Q: The target is a lipoprotein: MKLNKLTLAAFMLFTFTGCGGGGGIYPQPSDKYPFEAKMKALLGDNLKIVNSLRKAEVQISSFRFEKDPNKLKKVINQLEKDGWILKGHGQGVDTYCLGANNSINIVSPTAIGVYDYQGGKLNITDYNSDAISYSYNKWGEDLCE

The starting design is a 63-residue minibinder: NEEEEKLEEEIRKLLLKMIKILNANIFAEDGYNDIEFDDDEDPKVTLEVLKKFYSKLEKAIKQ

This is the structural model for those sequences.
């Protein structure tokens, strides 16, 4: 059995491994979920993931797809397998959390306003697509309290 | 050092504002995509880049 680069990268994200050039003597493991690697393994290496913001302390990564109940179910099953907990149902948005610092919004736009379970409004420009949005905040995700 | 701590706090506050905007606008066009930072970069340079990006974000969401 061979390890591919995505699998090895995911394992390294869960270890106390220092990164060249950027790490200290005793680097802490990232508590980020390996969202990109997991979603590409699940849905294909050609998956177009948009990294709106990517920094050590914060990350927002997302992808969209034409509405497809089977693909959506695959994503939800993977999250549950990986220990994500459903926190709430908004209007067109379900929020999952992995601890306090990792959140995922599953966004299925409706014809009438889209809001997360805490009432935060999402601006929708494509009602024919669903989106999966990953957010990491080292200081804590408000949606995961 | 106090100067560096102040810069890091300004960066944190700006990142927190940006997270709120970006999470609300994941369907937006490509104008605020693909921002990555080198963790070793000078905090002053990081802050200047973030200020410019945040200004661009604010203009985009007002339309």

Where do they meet?

A: The binder's first helix lies against target L53, V58, I60 and W139. The following loop sets binder F27 among target R64, P109, I124 and A131, and a binder strand pairs with the backbone of target N51 and R54. All structures and binding outcomes here are computed predictions, not measurements. Each mutant is compared with its parent, the best design so far.

Q: Is the mutant N23L, F37Y, T46Y an upgrade over the start?

A: No, it's a predicted downgrade. L23 trades a hydrogen bond to target S135 for packing, and Y46, in the second helix, reaches target K55. But Y37 loses steady contact, and both strand backbone bonds to target R54 disappear, a plausible cost.

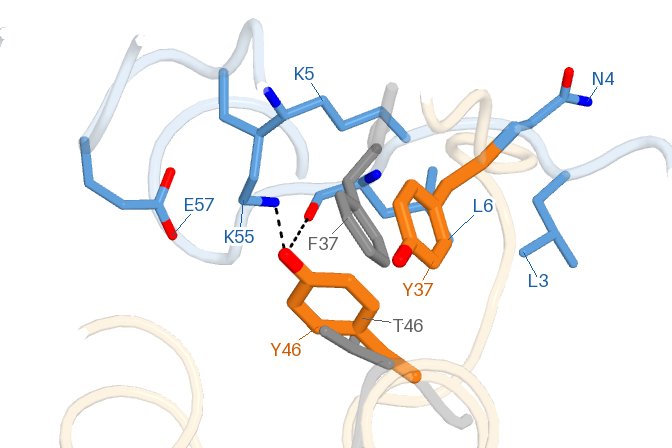
F37Y and T46Y near target K55 and E57, with the parent overlaid on the new pose; old side chains are gray, new ones orange and target residues blue. Each close-up shows one of several predicted models, with close polar atoms joined by dashes; some don't hold up in repeat predictions, and the text doesn't count them.

Q: What would you anticipate from L22P, F27Y, F53I?

A: A large predicted decline. The mutant can't be placed reliably, so its contacts are unknown. Proline may disrupt the first helix where L22 meets target S52, L53 and I60, though the loop and second-helix edits could contribute.

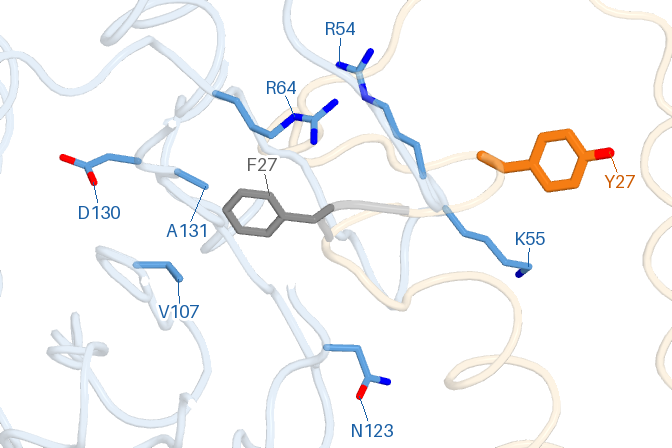
F27Y near target R64, V107 and A131, with the mutant overlaid on the parent's pose.

Q: Is binding impaired by I26P, A28L, N33L?

A: Not at all; predicted binding is enhanced, and this becomes the parent. Loop position 26 moves from target S133 to V107 and L122, and binder E29 gains a salt bridge to target R64. L28 makes no lasting contact, and strand position 33 gives up packing against target V50. Proline may stiffen the loop in a useful shape, but its effect isn't isolated.

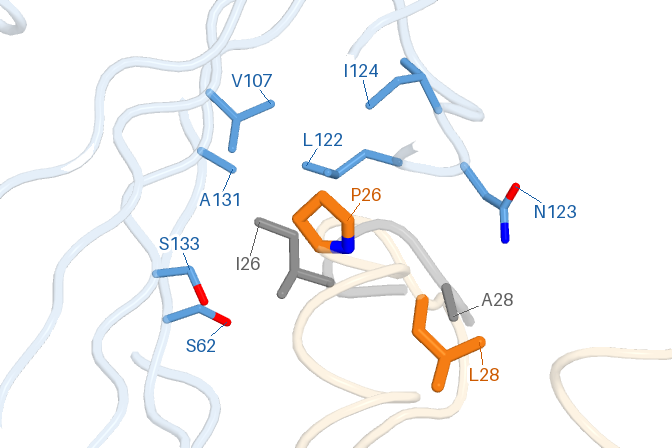
I26P and A28L near target V107, L122 and S133.

Q: Does L15I, N23Q, F27Q upgrade this new parent?

A: No, it's modelled as a downgrade. In the helix, I15 loses target L53 and K55; in the loop, Q27 loses target P109, S129, D130 and A131. Both glutamines add hydrogen bonds, which apparently don't repay the lost packing.

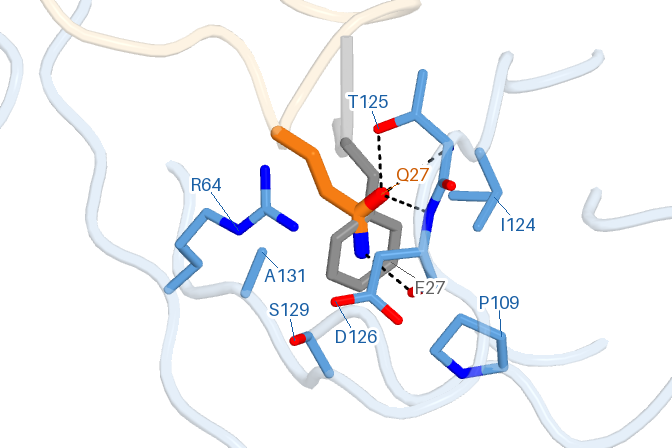
F27Q among target R64, I124, T125 and D126.

Q: What should I expect from F27Y, Y32F, D39H?

A: Essentially no predicted change, so the parent stays. Y27 keeps an aromatic ring against target R64, I124 and A131, losing P109 and D130 but hydrogen-bonding to the S129 backbone. Binder loop positions 32 and 39 have only glancing contacts to lose.

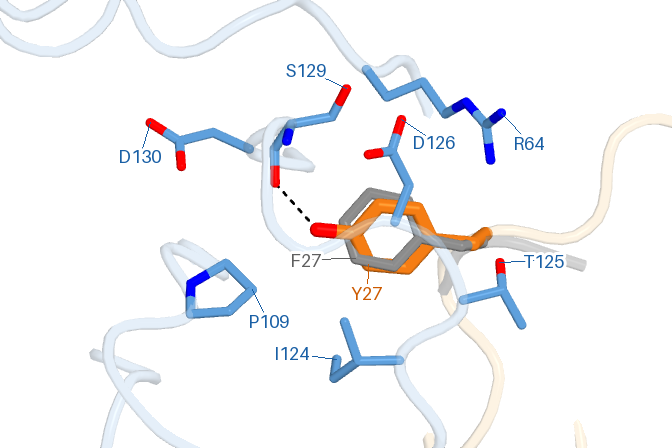
F27Y among target R64, I124 and S129.

Q: Does P26K, D34F, D38E impair binding?

A: Yes, predicted binding is impaired. K26 exchanges target V107 for S133. On the strand, F34 rests against target V50 and N51 but gives up a salt bridge to R54, and binder E29's bridge to target R64 also goes. Position 38 stays out of contact. Lost charge pairs or a looser loop could be responsible.

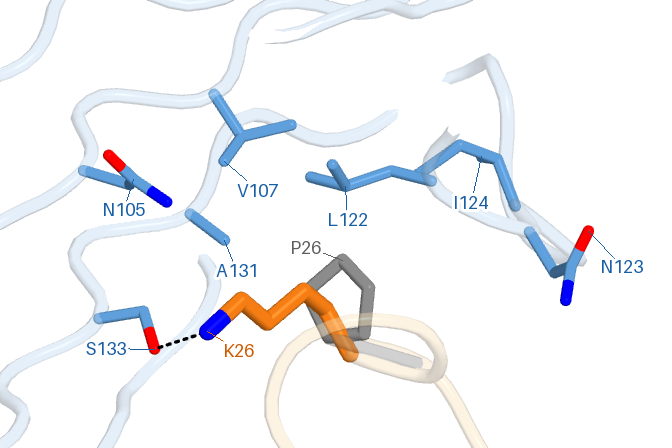
P26K near target V107, L122 and S133.

Q: Is L33F, F37V, D38E an upgrade?

A: No, it's a sideways move in the predictions and isn't kept. F33 settles against target S52, while V37 retains target K55 and adds a backbone bond to R54. E38 remains uninvolved. Strand position 37 seems not to require a ring.

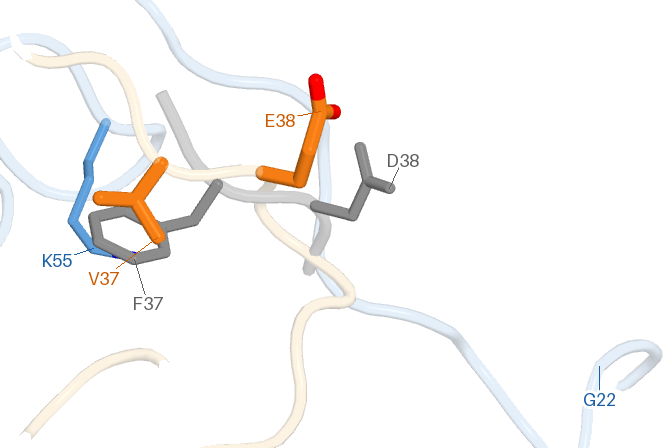
F37V and D38E with target G22 and K55.

Q: If you tried L22R, E29D, L33M, what would you anticipate?

A: A decline in computed binding. R22 keeps target I60 but swaps packing against S52 for a hydrogen bond to S62. D29 preserves the bridge to target R64, and position 33 still only grazes the target. That leaves the charge beside nonpolar target I60 as the likeliest cause.

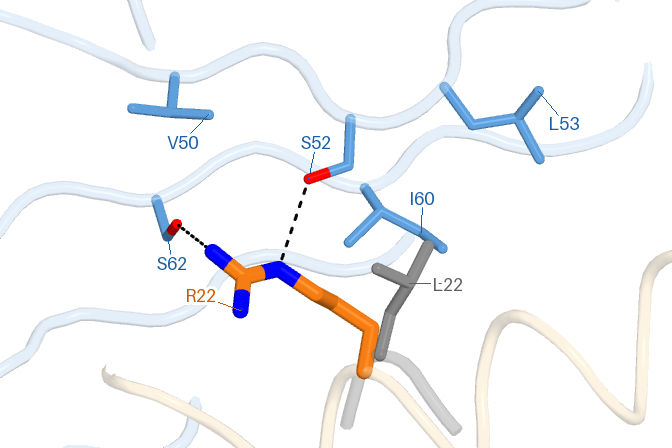
L22R near target S52, I60 and S62.

Q: Is binding impaired by P26A, F27P, D38K?

A: Yes, it's predicted to weaken. A26 only brushes the target, and P27 keeps just target R64 and A131 from phenylalanine's broad footprint. K38 finds no partner. The smaller loop side chains probably leave this patch underfilled.

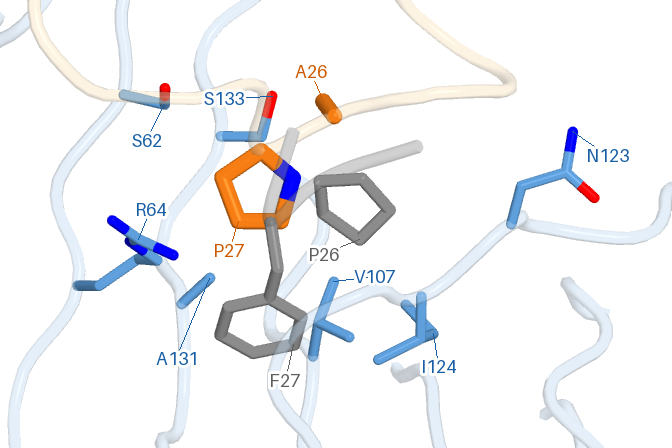
F27P and P26A near target R64, V107, I124 and A131.

Q: Would L16G, N23D, N25L be an upgrade?

A: No, a downgrade is predicted. D23 hydrogen-bonds to target N105 and S133, but L25 loses the loop's bond to target N123. The binder shifts, and its L15 leaves target L53, K55 and V58. Glycine may also destabilize the helix, though the shift can't be assigned to one edit.

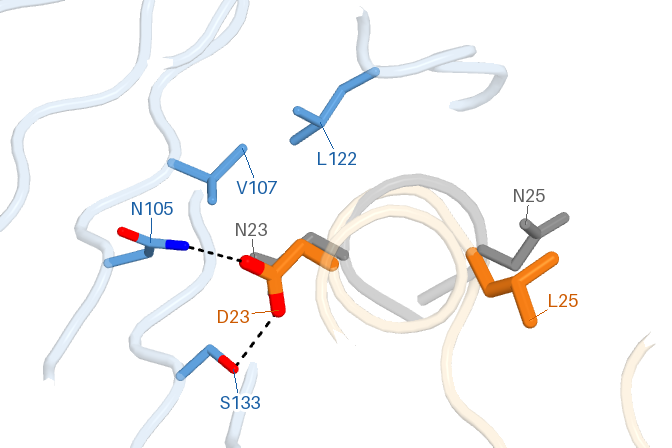
N23D and N25L near target N105, V107 and S133, with the parent overlaid on the new pose.

Q: What outcome would L15Q, N23S, P26Y have?

A: A large predicted decline. Y26 packs widely and hydrogen-bonds to target N105, while S23 stays marginal, so the contacts don't readily explain the size of the drop. Possibly it matters that polar Q15 loses target L53 and W139, or that the bulky tyrosine nudges binder F27, which loses target P109 and D130.

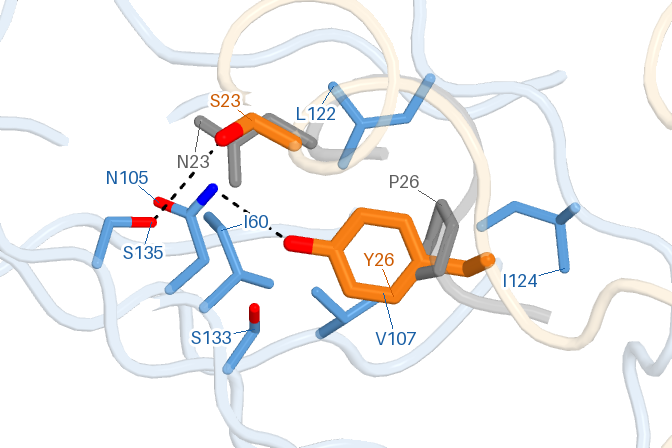
P26Y and N23S near target N105, V107, L122 and S135.

Q: Does binding suffer with M18R, N23G, F27L?

A: Yes, it's predicted to suffer badly. L27 loses target D126, S129 and D130. R18 still meets target L53 but brings a charge to that nonpolar side chain, and G23 may loosen the helix despite a backbone bond to target S133. Binder L15 and I19 also shed contacts. Any of the edits could contribute.

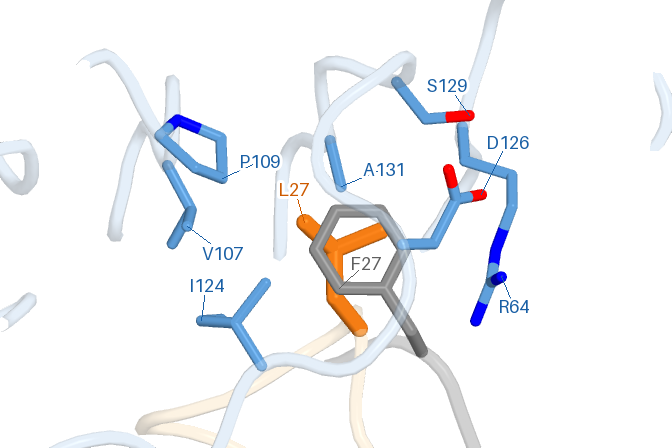
F27L among target R64, P109, I124 and A131.

Q: Is I35L, D39E, D40E a step up from the parent?

A: No, it's a predicted sideways move, and the parent stands. L35 adds packing against target L53 and a backbone bond to N51. In the loop beyond, E39 engages target A56 and E40 stays free. The extra contacts bring no evident net benefit.

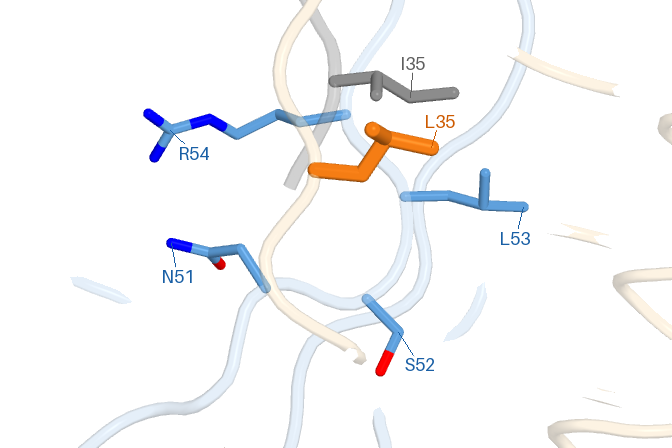
I35L beside target N51, L53 and R54.

Q: What would you expect of R12K, L22F, I35V?

A: A predicted improvement, and all three edits carry forward. K12 lies against target W139 as arginine does. F22 keeps target I60 and trades S52 for N51. V35, a good strand former, adds target L53 and a backbone bond to S52. The binder's loop gains backbone bonds to target N51 and R64, although its E29 salt bridge goes. Loop and strand may simply seat better together.

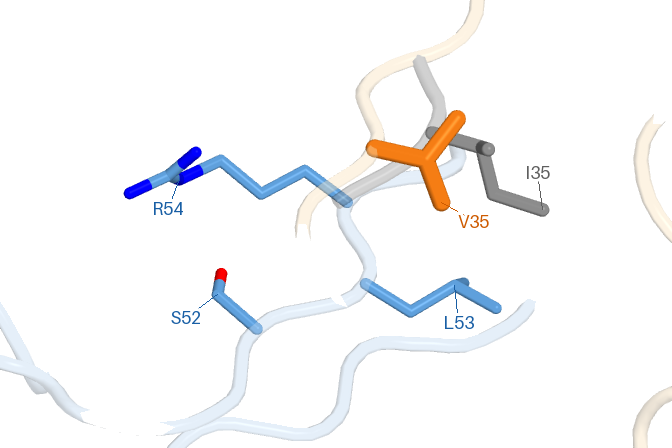
I35V beside target S52, L53 and R54.

Q: Is binding impaired by M18L, A24R, S55A?

A: No, predicted binding is preserved, though the edits aren't kept. Position 18 still skims target L53 and I60, and 55, in the second helix, has no steady contact. Position 24 bonds to target N123 through its backbone, which may explain why arginine is tolerated.

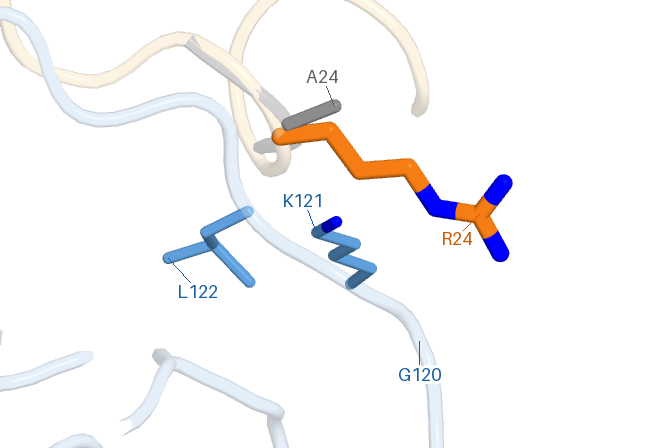
A24R near target G120, K121 and L122.

Q: Is K12R, L33G, V35I an upgrade?

A: No, it's a computed downgrade. R12 keeps target W139, but G33 loses the packing and backbone bonds that this parent's L33 makes along target N51 to L53. I35 retains only its bond to target R54. Weaker strand pairing is the likely reason, with both strand edits implicated.

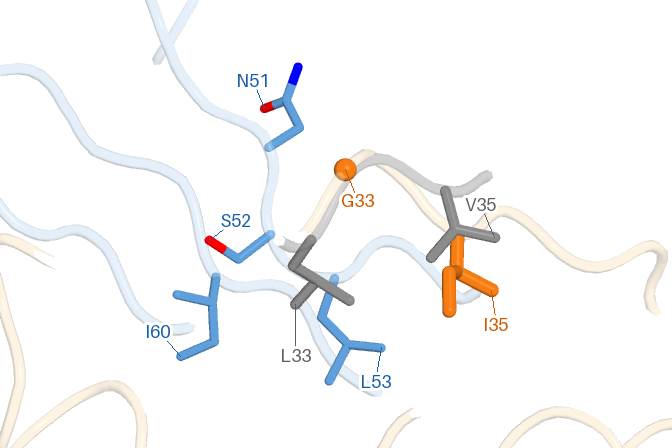
V35I and L33G beside target N51, S52 and L53.

Q: Which design is best overall?

A: The one carrying R12K, L22F, I26P, A28L, N33L and I35V, which has a confidently modelled interface and is predicted to bind better than the start: NEEEEKLEEEIKKLLLKMIKIFNANPFLEDGYLDVEFDDDEDPKVTLEVLKKFYSKLEKAIKQ

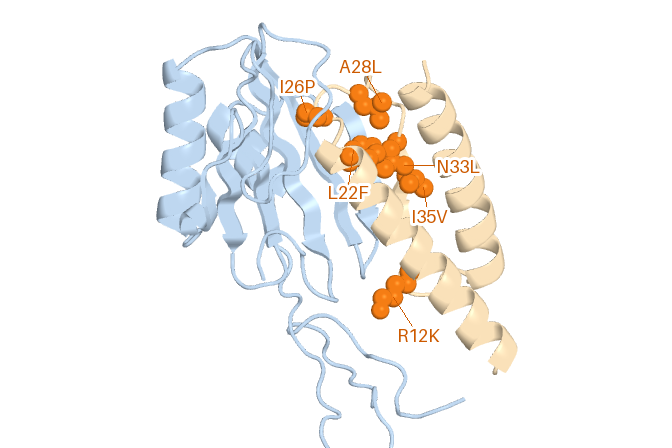
The final complex, with the target pale blue, the binder pale orange and side chains changed from the start as orange spheres.

Q: What does this target want from a binder?

A: The edits come in groups, so single-position preferences are inferences. On the helix, the predictions favor a nonpolar face, with binder L15, I19 and F22 covering target L53, V58 and I60, and lysine or arginine at 12 against target W139. In the loop, they favor N25 bonding to target N123, proline at 26 against target V107 and L122, and an aromatic ring at 27 among target R64, I124 and A131. On the strand, they favor backbone pairing with target S52 and R54, supported by nonpolar L33, V35 and phenylalanine or valine at 37.

They disfavor mutants that put glycine or proline in the first helix, glycine in the strand, arginine at 18 or 22, or a nonaromatic residue at 27. Extra hydrogen bonds don't reliably improve predicted binding when they come at the expense of packing.